The target was an acyl carrier protein from Flavobacteriaceae: MEESIIKHIEQELANEEIEDGLELTDDLLGSGILDSLGMMKLISFIEEAYSIQVAPEEMVIENFMTVESICKYINSKV

The starting binder was a nanobody (VHH): QVQLVESGGGLVQAGGSLRLSCVVSGSISSINTMGWYRQAPGKQRELVAAIFSDGMILYVDSVKGRFTISKDNAKKTVYLQMNSLKPEDTADYFCNLSQRRGGLVRVWGQGTQVTVSS

In silico complex, binder last:
Amino acid sequence: MEESIIKHIEQELANEEIEDGLELTDDLLGSGILDSLGMMKLISFIEEAYSIQVAPEEMVIENFMTVESICKYINSKV
Amino acid sequence: QVQLVESGGGLVQAGGSLRLSCVVSGSISSINTMGWYRQAPGKQRELVAAIFSDGMILYVDSVKGRFTISKDNAKKTVYLQMNSLKPEDTADYFCNLSQRRGGLVRVWGQGTQVTVSS
Repeated sequence: MEESIIKHIEQELANEEIEDGLELTDDLLGSGILDSLGMMKLISFIEEAYSIQVAPEEMVIENFMTVESICKYINSKV
Repeated sequence: QVQLVESGGGLVQAGGSLRLSCVVSGSISSINTMGWYRQAPGKQRELVAAIFSDGMILYVDSVKGRFTISKDNAKKTVYLQMNSLKPEDTADYFCNLSQRRGGLVRVWGQGTQVTVSS
């Protein structure tokens, strides 16, 4: 799961600050690694890959701040 | 280069309000993210609220409904309106800008202290 999410972020979201790869605890939001478009693409990816729905009220910092947080969120929904 | 200056911190009683300001000097690119972080004594700095260049806003649950992030592009200023303050909101508050300028560049302010007394 973690590796799949990291690969998606590195490949689809193409932020130049990801030169050495992402760590599970890297700040994705305040850093700008995920912007608005990147977040919508990520949500579409995880909804498809894990057969979940992300409600608008679940779009909070705690759920999307790090790869670790995203994985914990997905696991809570499966 | 780009500099961020925070202001508006201070001492306030529980239930009170403060408005933090962060003034950006220098150029802001059209693709950017601004946020407020806080750091309590002995803890790591945490993102509290973020505003993206297209106006999307995210909060941590603990401040949702109490804090409001906003920006004024003409004044190059981002704000954090803090209502219903609690002692656990006591921290140094830091403004952050991340923007695309030939790469992703992050800039931090010096911080402004918020102290909420019971």

Residues are numbered sequentially along each chain, not by an antibody scheme, and belong to the binder unless marked as the target's. All structures and binding outcomes were computed, not measured.

The site combined an acidic, glycine-containing target loop (D27 to D35) with a hydrophobic patch formed by target L29, M39, M59, I61 and M65. Framework L47 and V60 and CDR2 M56 and L58 covered the patch, while CDR3 lay along the loop. Framework Y37 hydrogen-bonded to target D27. Each variant was compared with its parent, the best design up to that point.

The first variant combined I28->T and R106->T. I28, in CDR1, had no stable target contact. R106, in CDR3, formed a salt bridge with target D27, hydrogen-bonded to the backbone of target G30 and rested against target S31. This sequence was predicted to bind much more loosely. No reliable complex emerged, possibly because threonine lacks arginine's charge and reach.

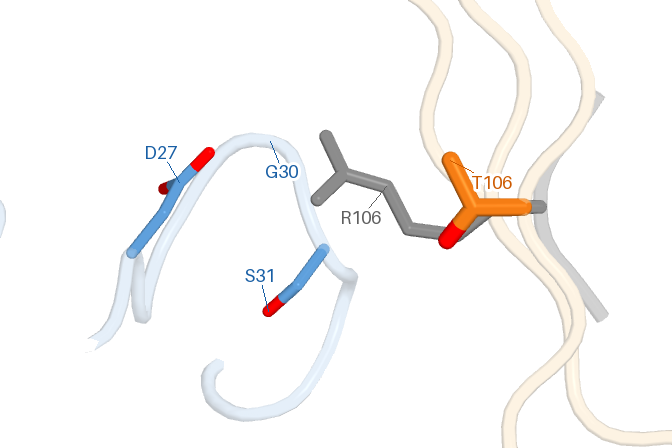
R106->T beside target D27, G30 and S31, with the variant overlaid on the parent's pose (old side chain gray, new orange, target blue). These views use one predicted model apiece and draw its polar contacts as dashes; the text goes by what most predictions agree on, which may be fewer bonds.

L58->P was paired with R100->Y. L58 lay against target L29, M39, M59 and I61, whereas R100, in CDR3, only grazed target N15. The variant was rated a probably much worse binder. Its placement was uncertain. Proline may have removed hydrophobic contact and distorted the strand.

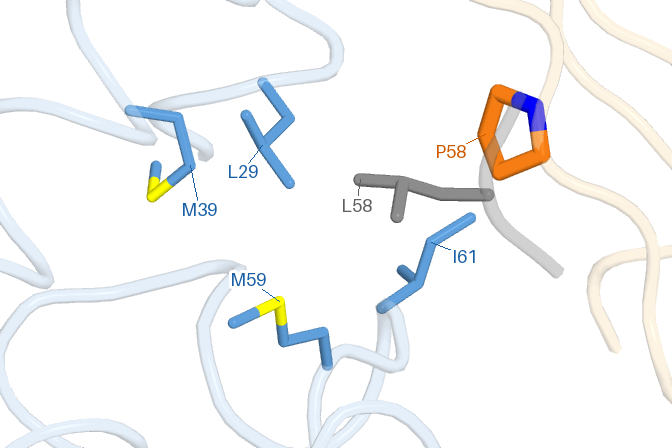
L58->P with target L29, M39, M59 and I61.

D54->E and G55->S altered adjacent CDR2 residues. D54 hydrogen-bonded to target S36, and G55 made no lasting contact. Predicted binding deteriorated sharply. No dependable pose was found. The longer glutamate may have misplaced the hydrogen bond, or the turn may have needed glycine's flexibility.

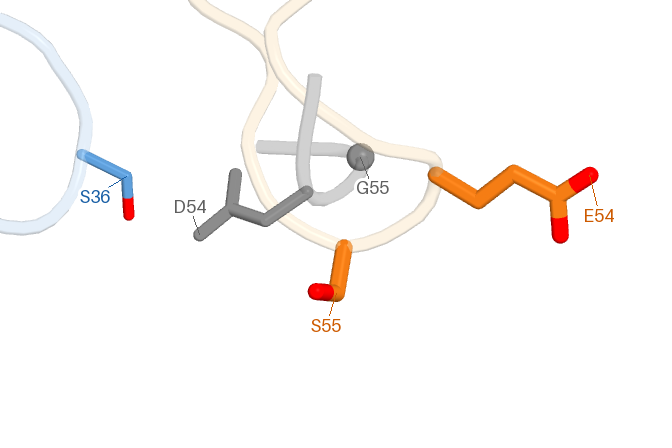
D54->E and G55->S near target S36, overlaid on the parent's pose.

Next came N32->I and S98->A. N32, in CDR1, had no consistent contact, while S98, in CDR3, touched target S31 and hydrogen-bonded to its backbone. The sequence containing both was predicted to bind more tightly and became the parent. I32 now lay against target G32 and D35, and A98 still touched target S31 without the hydrogen bond. Added nonpolar contact with the loop may have outweighed that loss, although the substitutions were not separated.

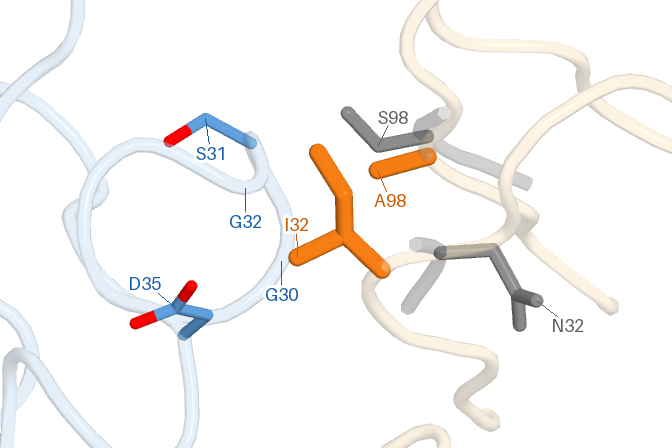
S98->A and N32->I with target G30, S31, G32 and D35.

R100->G and R106->N replaced the arginine grazing target N15 and the one paired with target D27. This was probably a much worse binder, according to the prediction. It could not be placed reliably. Losing positive charge plausibly weakened attraction to the acidic target.

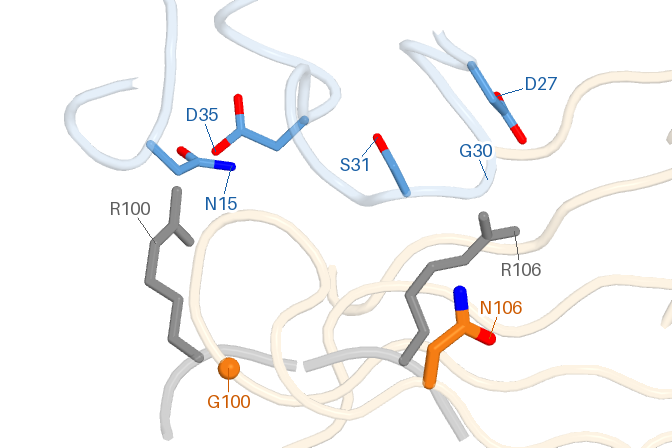
R106->N and R100->G with target N15, D27, G30, S31 and D35.

Y59->V accompanied R106->L. Y59, in CDR2, formed a backbone-to-backbone hydrogen bond with target I61, and R106 held target D27 and G30. The takeaway was a steep fall in predicted binding. V59 kept the backbone bond, but L106 retained only contact with target S31. L47 also lost target L29, among other shifts. The missing polar bonds of R106 were the likelier cause.

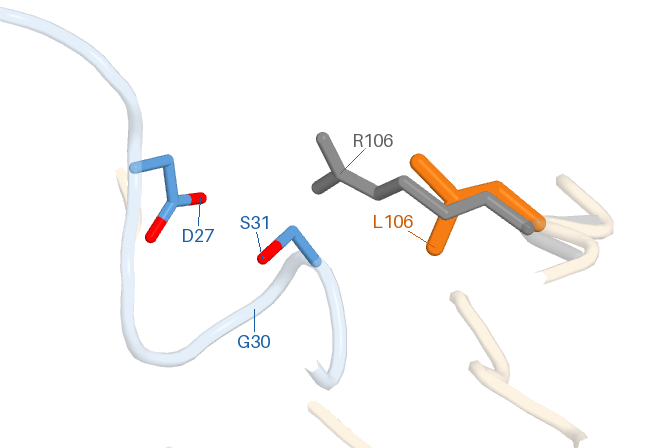
R106->L with target D27, G30 and S31.

L58->S and R100->Q changed the leucine covering target L29, M39 and I61 and the arginine near target N15. The sequence was expected to bind far more loosely. No credible complex resulted. A small polar serine would probably leave the hydrophobic patch poorly covered.

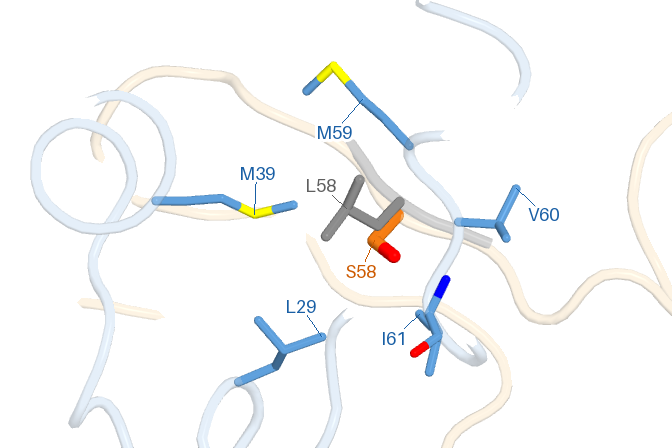
L58->S with target L29, M39, M59, V60 and I61, overlaid on the parent's pose.

F52->T was combined with L104->T. F52, in CDR2, rested against target D35 and S36, and L104, in CDR3, against target G32 and I33. The prediction marked this as probably a far poorer binder. Its pose was unresolved. Both threonines offered less nonpolar surface, so either could have been responsible.

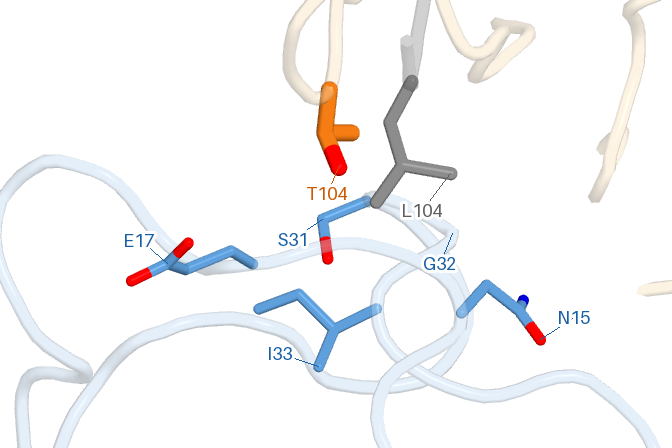
L104->T with target N15, E17, S31, G32 and I33.

T33->W and R100->M involved lightly engaged residues. T33, in CDR1, brushed target L29, G32 and L34, and R100 brushed target N15. Predicted binding worsened greatly. The binder had no well-defined position. Tryptophan may have been too large for the space beside the loop, although a positive charge was lost too.

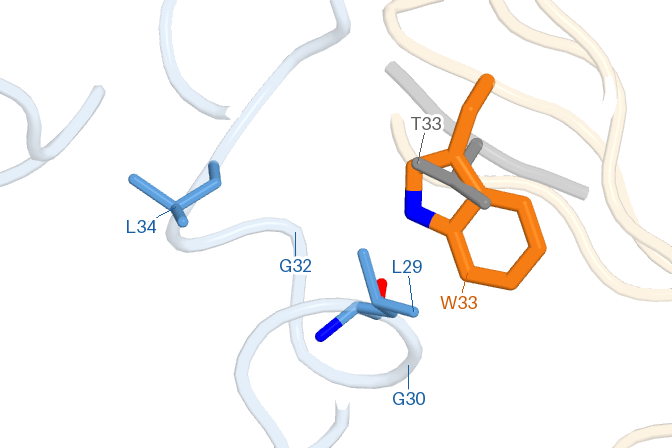
T33->W with target L29, G30, G32 and L34.

A50->W was tested with R100->T. A50, in CDR2, made marginal contact with target I61, as R100 did with target N15. This sequence was predicted to bind more loosely. W50 lay against target L29 and G30 and hydrogen-bonded to the backbone of the former, while T100 met target E16. However, L58 lost target M39 and I61, and A98 lost target S31. The large ring may have gained its contacts by displacing existing ones.

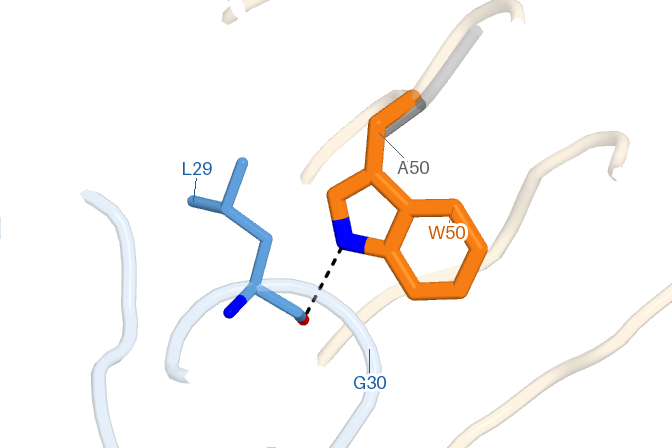
A50->W with target L29 and G30.

F52->L and A98->S replaced the ring against target D35 and S36 and restored serine beside target S31. The variant was rated a probably much weaker binder. No trustworthy pose was obtained. Leucine may not have reproduced the flat aromatic surface, but the reversion could also have contributed.

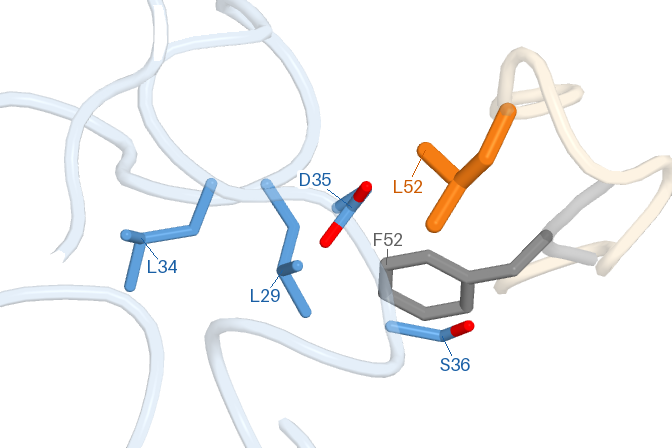
F52->L with target L29, L34, D35 and S36.

I32->L was paired with R106->T. I32 contacted target G32 and D35, and R106 bonded to target D27 and G30. The takeaway was a decline in predicted binding. L32 only skimmed target N15 and G32, and T106 touched just target S31. Contacts of L47, L58 and L104 also thinned. Both the lost salt bridge and leucine's different branching may have loosened the hold on the loop.

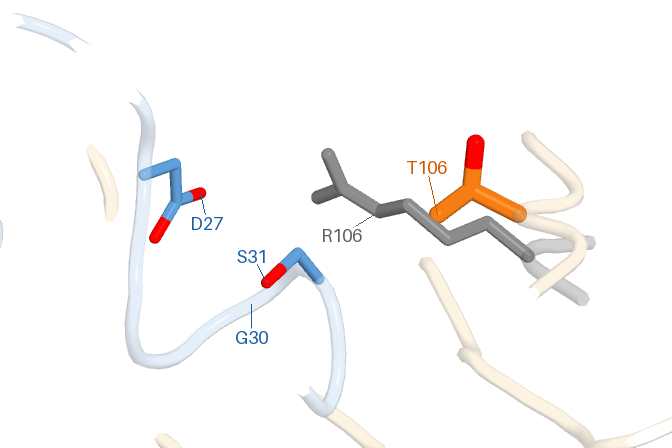
R106->T with target D27, G30 and S31.

F52->V and L104->Y changed the residues lying against target D35 and S36 and against target G32 and I33, respectively. The sequence was modelled as binding much less tightly. Its orientation remained uncertain. Valine may have left a gap, or tyrosine may have crowded the loop.

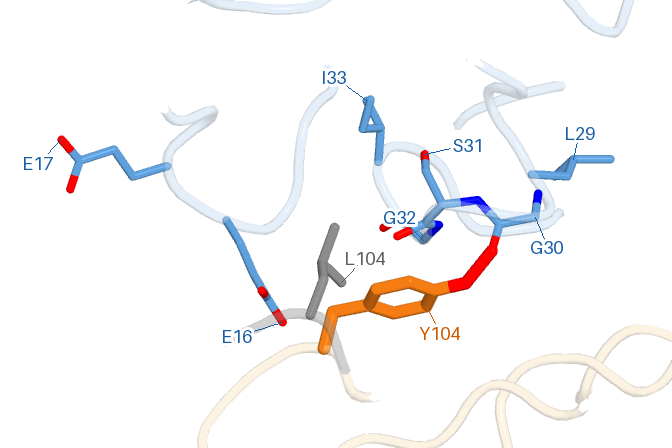
L104->Y with target E16, E17, L29, G30, S31, G32 and I33.

L58->I accompanied R106->L. L58 covered target L29, M39 and I61, and R106 was paired with target D27. The computed verdict was a probably much worse binder. I58 touched target L29, M59, V60 and I61 but not M39, while L106 reached only target S31. Because the patch stayed largely covered, the lost salt bridge and hydrogen bond were the more evident explanation, though isoleucine may also have fitted less well.

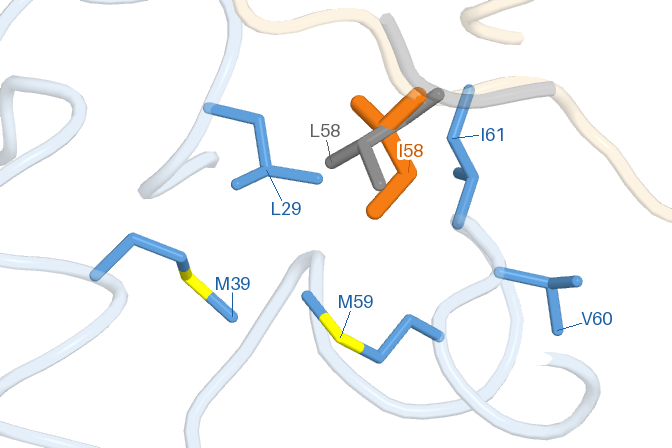
L58->I with target L29, M39, M59, V60 and I61.

M56->F was combined with R106->N. M56 lay against target S36 and M39, and R106 engaged target D27, G30 and S31. Predicted binding deteriorated. F56 kept target S36 and exchanged target M39 for M40. N106 hydrogen-bonded to the backbone of target S31, and L47 lost target L29. The neutral hydrogen bond apparently did not make up for the salt bridge.

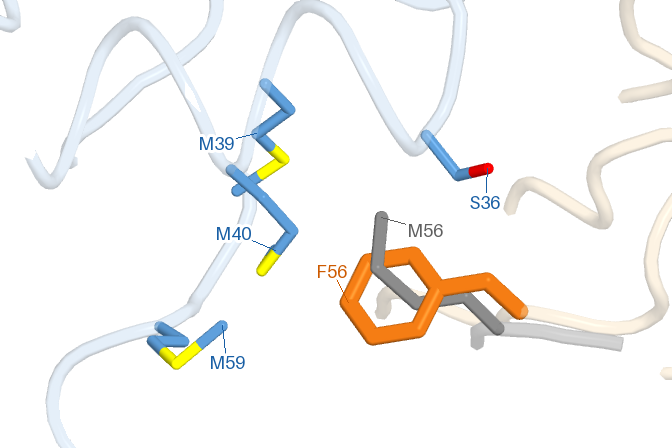
M56->F with target S36, M39, M40 and M59.

S29->F and S30->G replaced CDR1 serines that had no persistent target contact. The sequence containing them was predicted to bind more tightly and became the parent. Neither new residue made a stable contact, but R100 gained a salt bridge with target E17. An altered CDR1 conformation may have repositioned the neighboring CDR3, although the contacts did not establish this or single out either substitution.

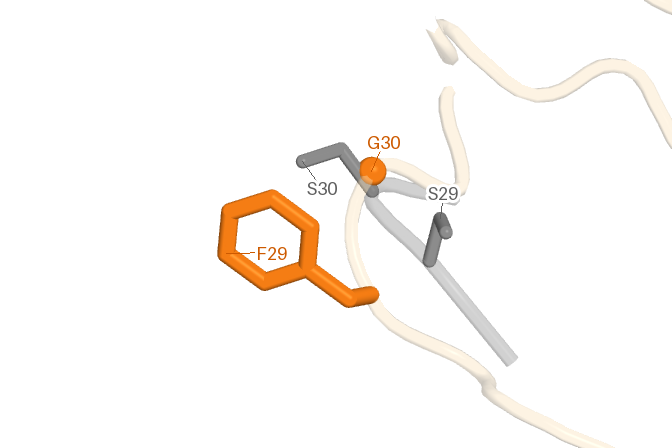
S29->F and S30->G, with no target residue close enough to be drawn.

R100->M and R106->A replaced the arginines now paired with target E17 and D27, respectively. This variant was rated a probably far worse binder. M100 touched target N15, A106 had no stable contact, and L104 shifted from target E17 to E16. Losing both salt bridges was the likely reason.

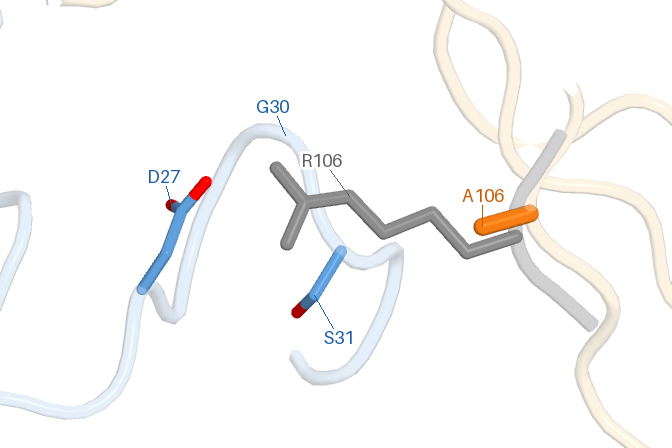
R106->A with target D27, G30 and S31.

D54->N and L58->I affected the hydrogen bond to target S36 and the contact with target L29, M59 and I61. The takeaway was a large drop in predicted binding. No reliable pose was found. Although both substitutions were conservative, asparagine is a weaker hydrogen-bond acceptor and isoleucine branches nearer the backbone, and either difference could have mattered.

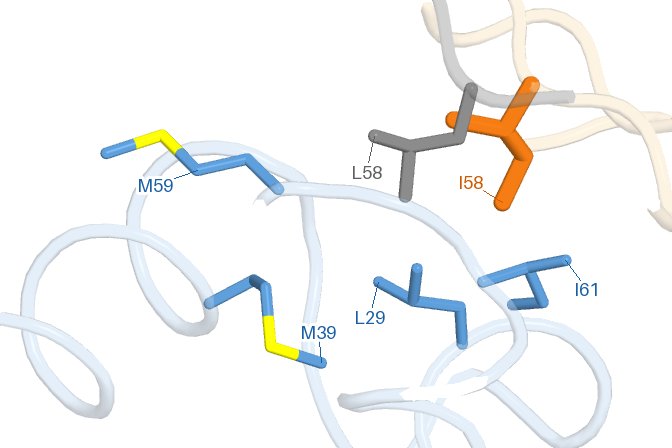
L58->I with target L29, M39, M59 and I61.

A98->S was paired with R106->T. A98 touched target S31, and R106 bonded to target D27 and G30. The sequence was predicted to bind more loosely. S98 kept the contact without regaining its original hydrogen bond, and T106 only grazed target G30 and S31. The missing salt bridge again offered the simplest explanation.

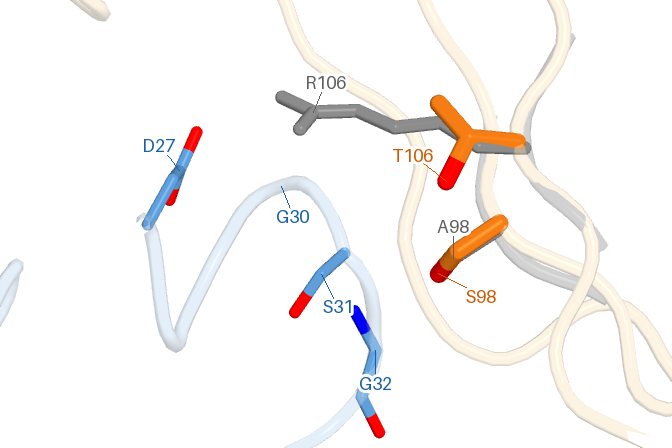
R106->T and A98->S with target D27, G30, S31 and G32.

The best design carried S29->F, S30->G, N32->I and S98->A. It was predicted to bind far better than the starting nanobody, with moderate confidence in the modelled interface.

Its sequence was: QVQLVESGGGLVQAGGSLRLSCVVSGSIFGIITMGWYRQAPGKQRELVAAIFSDGMILYVDSVKGRFTISKDNAKKTVYLQMNSLKPEDTADYFCNLAQRRGGLVRVWGQGTQVTVSS

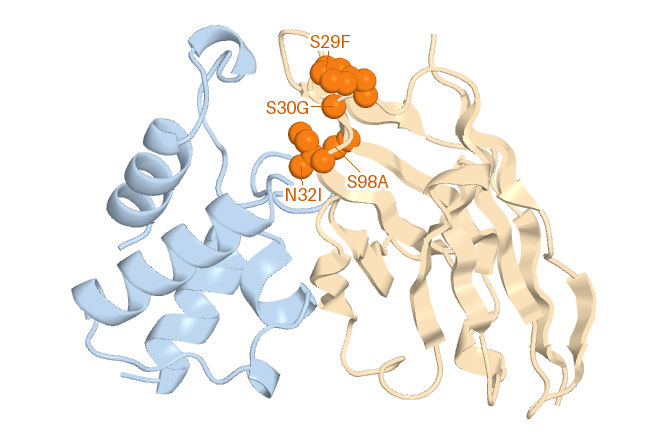
The final complex, with the target pale blue, the binder pale orange and side chains differing from the start as orange spheres.

Overall, the predictions favored positive charge facing the target's acidic residues, with R106 at target D27 and R100 at target E17. Every variant lacking either arginine fared worse, although substitutions always came in pairs and individual effects remain inferred. The hydrophobic patch around target L29 and I61 was best served by L58, supported by L47, M56 and V60. Aromatic F52 and the short carboxylate of D54 suited target D35 and S36, while nonpolar I32, A98 and L104 lined the loop. The hydrogen bond from Y37 and the backbone bonds of Y59 and D61 to target I61 and E62 persisted, and F29 with G30 appeared to help indirectly. The predictions argued against neutral residues at 100 or 106, smaller side chains at 52, tryptophan at 33 or 50, and even conservative replacements at 54 and 58.